# Fitting an antibody to the aromatic helices of MsrA

Aromatic side chains are awkward things to bind. Their broad faces suit nonpolar partners, yet tyrosine and tryptophan also carry polar groups that need a hydrogen bond once water is pushed away. Our site on peptide methionine sulfoxide reductase MsrA is rich in such rings, mostly on helices, with acidic and small polar residues scattered between them.

The target sequence: MFKRWFAIATLTLFFALYTWMPAVYAQDQAKAIFAGGCFWCMEKPFDELPGVISTTSGYTGGTKDNPTYEEVSSGNTGHAESVEVVYDPEQVSYDQLLDVYWHNVDPVDGGGQFCDRGSQYRPSIFYTSDDQKALAEQSKQTLEKSGQLPKPIQTTIVSASEFYPAEDYHQNYYETNSTWYHFYRFTCGRDQRLAKLWKQDNA

The starting antibody Fv: VH: EVHLLESGGNLVQPGGSLRLSCAASGFTFSAYVMSWVRQAPGKGLEWVSGVFHSDAGTDYADAVKGRFTITRDNSKNTLYLQMNSLRAEDTAIYYCAKDSHFGGPGAMGSWGQGTLVTVSS VL: DIQMTQSPSSLSASVGDRVTITCQASQDISNRLAWYQQKPGKAPELRIYDASKLHTGVPSRFSGSGSGTDFTFTISSLQPEDIATYYCQQTYEFKQTFGPGTKVDIK

Numbering runs sequentially along each chain. Antibody residues are marked VH or VL, and unmarked residues belong to MsrA. Every structure and binding outcome here is computed, not measured. Each step modifies the working design, meaning the best one so far, and is compared with it.

## The CDR-H1 edge and the Trp180 patch

The first step is VH Ser30 to Ala, in CDR-H1. Predicted affinity for the target improves. The serine donates a hydrogen bond to the backbone of Ser73, whereas alanine only grazes that residue. An exposed hydrogen bond may barely repay the cost of displacing water, though the contacts alone do not explain the gain. VH Ala30 joins the working design.

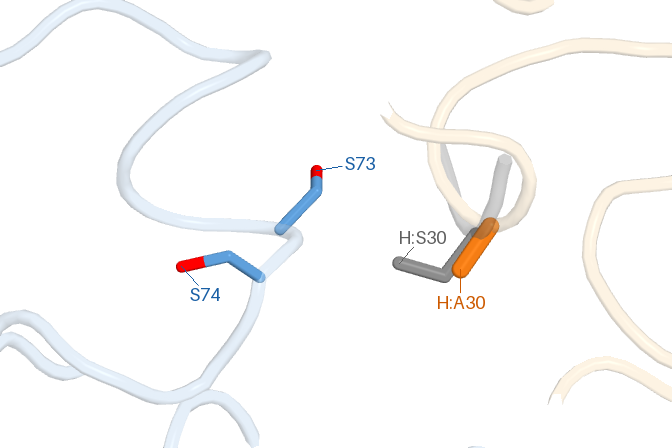
VH Ser30 to Ala beside Ser73 and Ser74, with the old side chain in gray, the new one in orange and target residues in blue. Only one of the repeated predictions is pictured each time, with dashes for its possible hydrogen bonds; the text goes by what most predictions agree on, which may be fewer bonds.

Next comes VL Phe94 to Leu, in CDR-L3, which lowers predicted affinity relative to the working design. Both side chains rest against Trp180 and Phe183. However, the backbone of VL Glu93 loses its hydrogen bond to Trp180, and VL Tyr92 now bonds to Thr179 without using its backbone. A flat ring probably fits these aromatics better than a branched chain and helps position the loop. The phenylalanine stays.

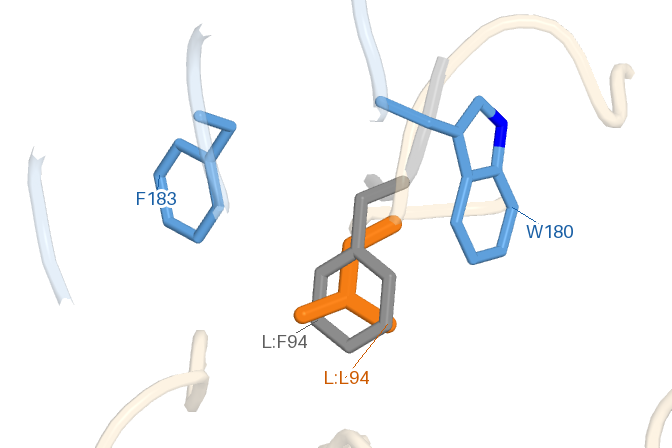
VL Phe94 to Leu next to Trp180 and Phe183.

## CDR-H3 and its neighbors

The third step combines VH Val33 to Gly, VH Phe102 to Leu and VL Gln96 to Ser. In the model, this appears to compromise binding. VH Val33 in CDR-H1 lies against Trp180 and VL Gln96 in CDR-L3 brushes it, but neither smaller replacement keeps steady contact. In CDR-H3, the leucine retains Tyr69 and gives up Trp40. CDR-L3 also loses backbone hydrogen bonds to Thr179 and Trp180. Uncovering Trp180 is a plausible cause, although no substitution can be blamed alone. None is kept.

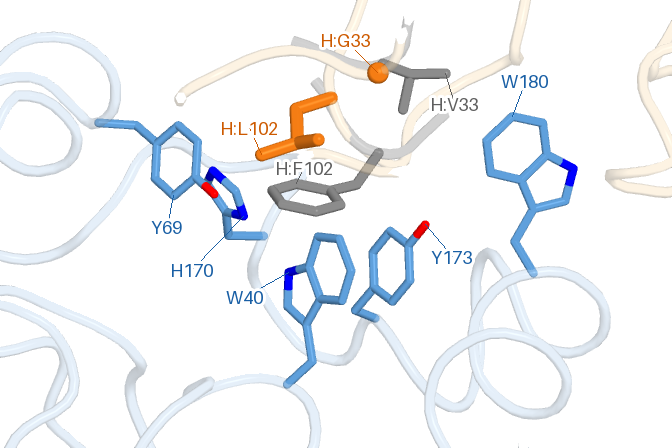
VH Phe102 to Leu and VH Val33 to Gly, with Trp40, Tyr69, His170, Tyr173 and Trp180.

A variant with VH His53 to Glu, VH Gly103 to Val and VH Pro105 to Met is predicted to bind far less strongly than the working design. The histidine, in CDR-H2, hydrogen-bonds to Asp116 and Tyr184 and leans on the latter's ring. Glutamate abandons both for a bond to Tyr69, perhaps because its charge is unwelcome near Asp116.

In CDR-H3, the valine gains contact with Trp40 and a backbone bond to Tyr169, while the methionine skims Tyr169 and Trp180. These additions do not rescue the variant, and replacing a glycine and a proline may also strain the loop. All three substitutions are dropped.

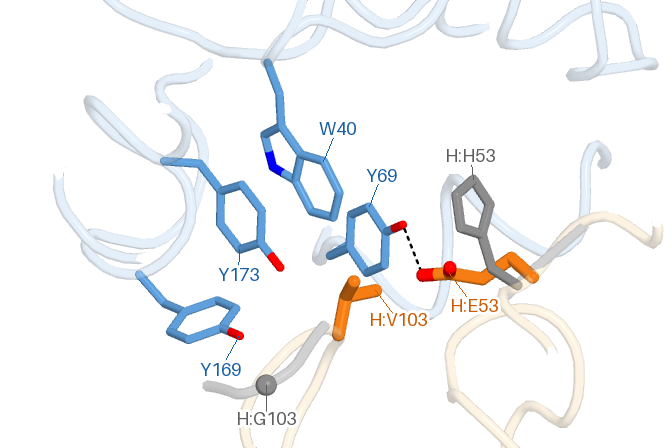
VH Gly103 to Val and VH His53 to Glu near Trp40, Tyr69, Tyr169 and Tyr173, with the old binder laid onto the new pose.

Now VH Phe102 to Gly is tried alone, and computed affinity improves. The ring's contacts with Trp40 and Tyr69 disappear, and glycine makes no steady contact in their place, so the contacts offer no direct explanation. A smaller, more flexible residue may let CDR-H3 settle more comfortably. It also suggests that losing Trp40 was not the main trouble in the earlier leucine variant. VH Gly102 is carried forward.

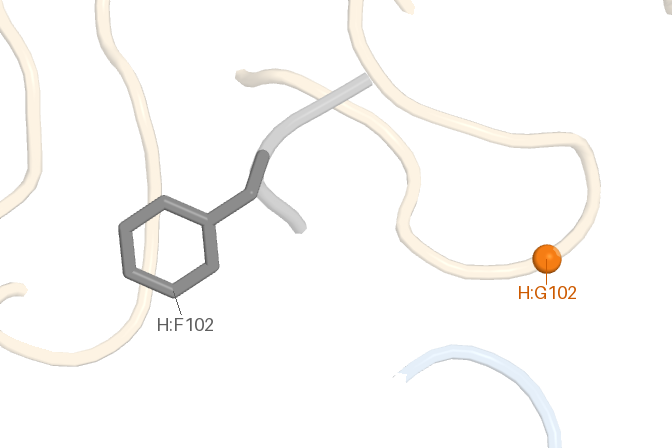
VH Phe102 to Gly, with the old binder laid onto the new pose and no target residue close enough to draw.

## Around Glu70

Against this new baseline, VH Tyr32 to Asn lowers predicted affinity. This CDR-H1 tyrosine both covers Glu70 and hydrogen-bonds to it. The shorter asparagine makes no steady contact, and the backbone bond from VH Thr28 to Glu70 vanishes too. New contacts from VH Phe52 to Trp40 and from VH Gly103 to Tyr173 do not compensate. Tyrosine's reach seems to matter, and it is retained.

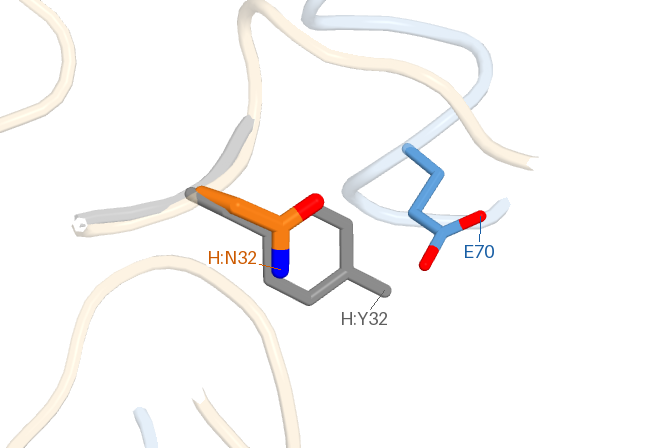
VH Tyr32 to Asn beside Glu70.

Further along the same loop, VH Thr28 to Asn appears neutral in the prediction. Asparagine keeps the backbone hydrogen bond and close contact with Glu70, adds a bond to that residue's backbone, and no longer sits against Ser73 and Ser74. The trade looks even, perhaps because either residue can supply the backbone bond. The working design keeps threonine.

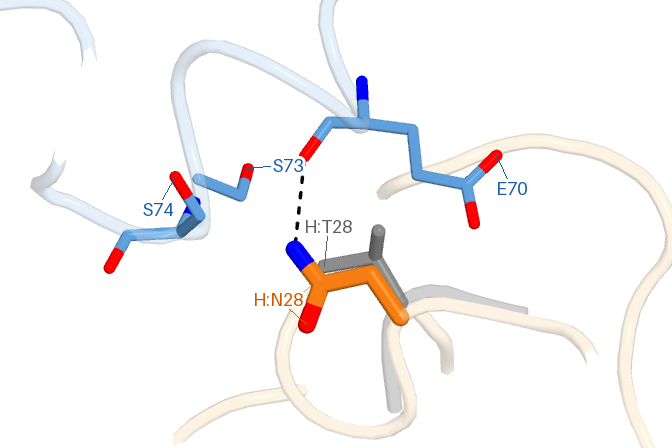
VH Thr28 to Asn with Glu70, Ser73 and Ser74.

The following variant carries VH Ala31 to Asp, VH Ser54 to Arg and VL Arg32 to Leu, and its modelled binding is much weaker. VH Ala31 nestles against Tyr69 and Glu70. Aspartate keeps Tyr69 and bonds to Ser73 but loses Glu70, as like charges might. In CDR-H2, the new arginine trades serine's bond to Tyr184 for contact and a bond with Tyr121, while VH His53 lets go of Asp116.

In CDR-L1, leucine cannot reproduce the hydrogen bonds from VL Arg32 to Asn177 and the Thr176 backbone. With several regions disturbed, the loss cannot be apportioned, and the whole set is discarded.

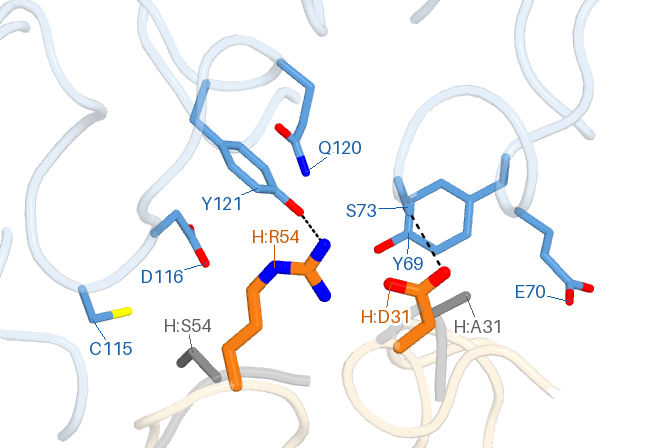
VH Ser54 to Arg and VH Ala31 to Asp among Tyr69, Glu70, Ser73, Cys115, Asp116, Gln120 and Tyr121.

## Along the helix from Thr179 to Cys188

The next step makes VH Gly57 to Asn, VL Glu93 to Lys and VL Gln96 to Val. Predicted affinity worsens. The CDR-H2 asparagine reaches further than glycine, contacting Tyr184 and bonding to Thr187. Yet VH His53 and VH Ser54 lose their bonds to Tyr184, and VH Ala56 leaves Cys115, suggesting a displaced loop. The lysine touches Thr179 and Trp180 as lightly as glutamate does, while the valine loses glutamine's faint contact with Trp180. Either chain could be responsible, and nothing is adopted.

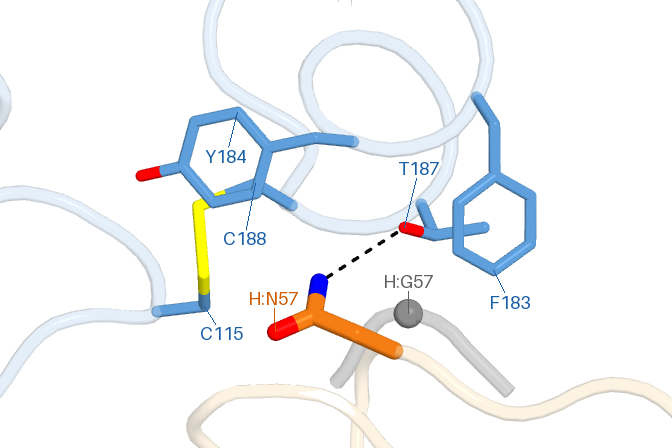
VH Gly57 to Asn near Cys115, Phe183, Tyr184, Thr187 and Cys188.

VL Tyr92 to Phe keeps computed affinity at baseline. Both residues lie against Thr179 and use their backbone to hydrogen-bond with Thr179 and Trp180. The hydroxyl therefore looks dispensable, but with no gain, tyrosine remains.

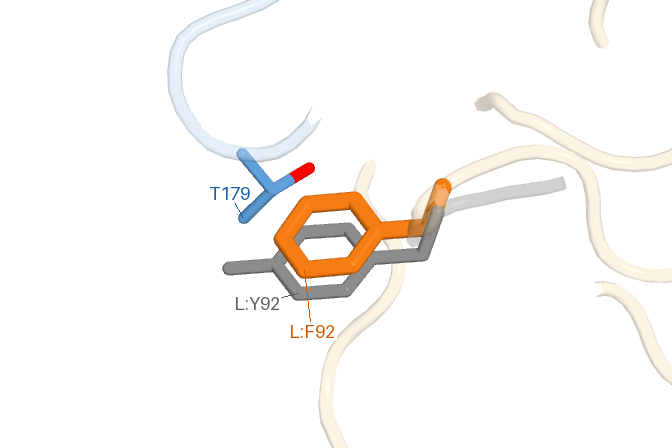
VL Tyr92 to Phe beside Thr179.

VH Ser54 to Val also appears neutral in the model. Valine exchanges serine's hydrogen bond to Tyr184 for nonpolar contact with Cys115, and VH His53 loses its own bond to Tyr184. Those bonds seem replaceable, so their loss alone may not explain the earlier setbacks. Serine stays in place.

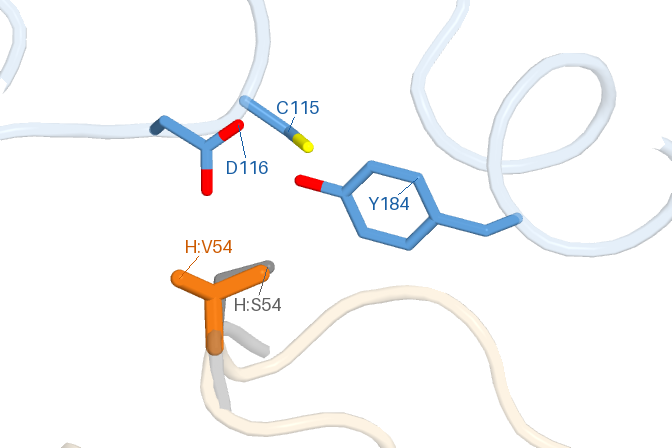
VH Ser54 to Val with Cys115, Asp116 and Tyr184.

The VL Arg32 to Trp variant is expected to bind less strongly than the working design. Arginine's long, flexible side chain delivers hydrogen bonds to Asn177 and the Thr176 backbone, whereas tryptophan, like leucine before it, merely brushes them. Because this substitution comes alone, it is better evidence that the spot favors well-placed donors over bulk. The arginine is kept.

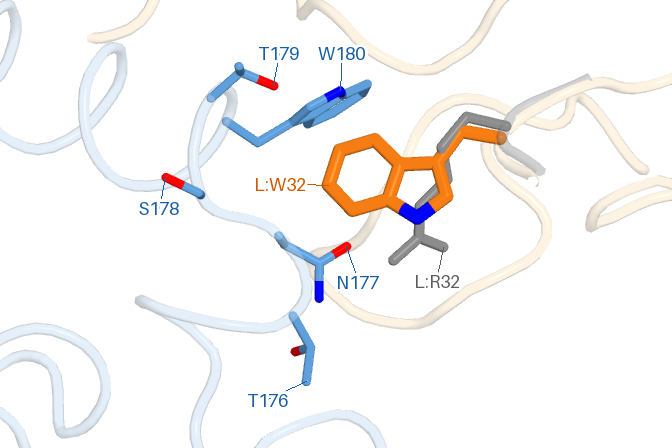
VL Arg32 to Trp near Thr176, Asn177, Ser178, Thr179 and Trp180.

## Across the VH loops

VH Ala56 to Ser, VH Ser100 to Asn and VH His101 to Leu come together, and predicted affinity improves. In CDR-H2, alanine's contact with Cys115 gives way to light touches on Cys115, Thr187 and Cys188, while VH Ser54 takes up contact with Cys115 and releases Tyr184. In CDR-H3, neither residue at VH position 100 steadily contacts the target, and leucine lies against Tyr169 as histidine did. A nonpolar partner may suit that ring better, but no variant isolates the effect. All three enter the working design.

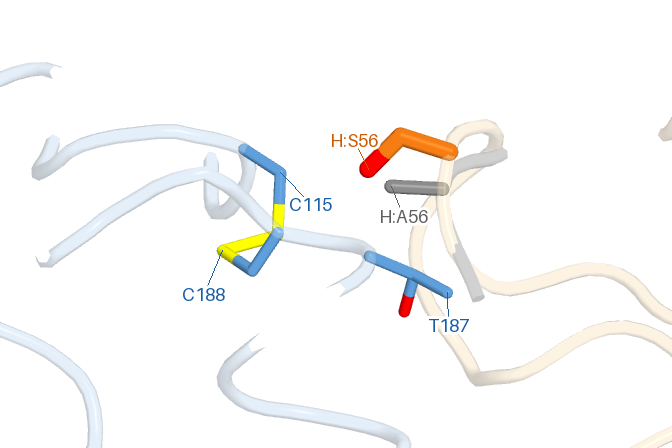
VH Ala56 to Ser with Cys115, Thr187 and Cys188.

From that baseline, VH Thr28 to Arg, VH Ala31 to Gly and VL Gln96 to Ile sharply lower predicted affinity. Arginine preserves the backbone bond to Glu70 but loses Ser73. Glycine, lacking alanine's methyl, leaves Glu70 and only grazes Tyr69, and isoleucine makes no steady contact. Elsewhere, VH Gly104 and VH Pro105 disengage from Tyr173, and VL Glu93 loses its backbone bond to Trp180. Such scattered losses suggest a shift in how the antibody sits. The set is left behind.

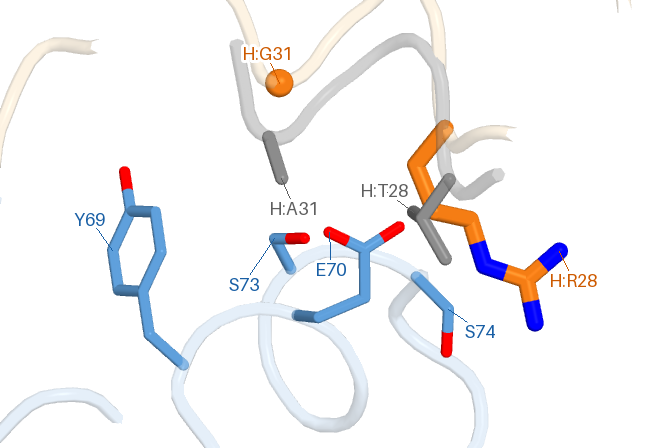
VH Thr28 to Arg and VH Ala31 to Gly beside Tyr69, Glu70, Ser73 and Ser74.

In CDR-H2, VH Phe52 to Tyr appears to compromise binding severely in the prediction. Phenylalanine sits among Trp180, Phe183 and Tyr184, and tyrosine loses Phe183. VH Val33 also parts from Trp180, and VH Ala31 from Tyr69 and Glu70. The added hydroxyl probably finds no room or partner in this cluster and pushes the neighboring loop away. Phenylalanine stays.

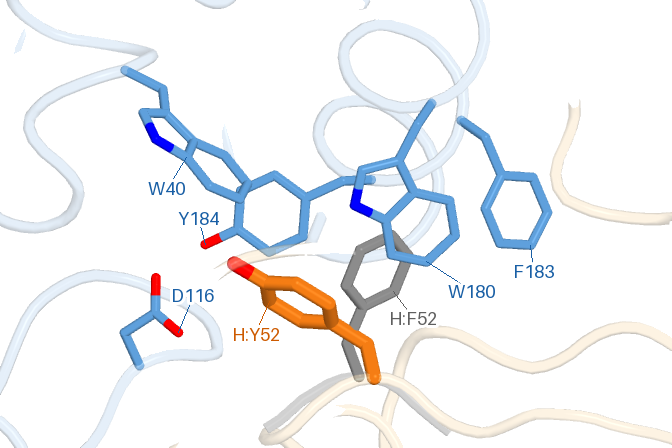
VH Phe52 to Tyr with Trp40, Asp116, Trp180, Phe183 and Tyr184.

## What this surface asks of a binder

The best design carries VH Ala30, Ser56, Asn100, Leu101 and Gly102, with VL unchanged. It is predicted to bind far better than the starting antibody, and its interface is modelled with confidence.

Its sequence: VH: EVHLLESGGNLVQPGGSLRLSCAASGFTFAAYVMSWVRQAPGKGLEWVSGVFHSDSGTDYADAVKGRFTITRDNSKNTLYLQMNSLRAEDTAIYYCAKDNLGGGPGAMGSWGQGTLVTVSS VL: DIQMTQSPSSLSASVGDRVTITCQASQDISNRLAWYQQKPGKAPELRIYDASKLHTGVPSRFSGSGSGTDFTFTISSLQPEDIATYYCQQTYEFKQTFGPGTKVDIK

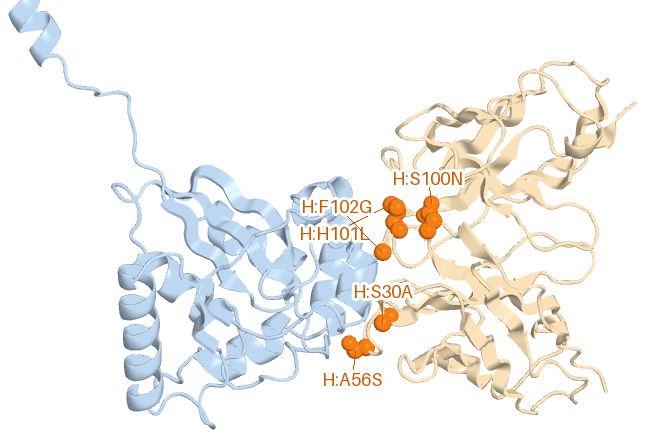
The final complex, with the target in pale blue, the binder in pale orange and side chains that differ from the start as orange spheres.

The predictions favor a nonpolar fit around Trp180 and Phe183, with phenylalanine at both VH 52 and VL 94. VH Val33 and the CDR-L3 backbone complete the hold on Trp180. At the polar edges, they favor VH Tyr32 for Glu70 and VL Arg32 for Thr176 and Asn177. VH Ala31, VH His53 and VL Gln96 look worth preserving, though they were changed only in combinations.

In CDR-H3, the favored arrangement puts VH Leu101 against Tyr169 and VH Pro105 against Tyr173, Asn177 and Trp180. Glycines at VH 102 and 104 form backbone bonds to Tyr169 and Tyr173. VH 30 does well as alanine, and there is latitude for asparagine at VH 28, valine at VH 54 and phenylalanine at VL 92.

The models argue against a hydroxyl at VH 52, a bulky ring at VH 102 and nonpolar replacements for VL Arg32. More tentatively, they discourage acidic side chains near Glu70 or Asp116.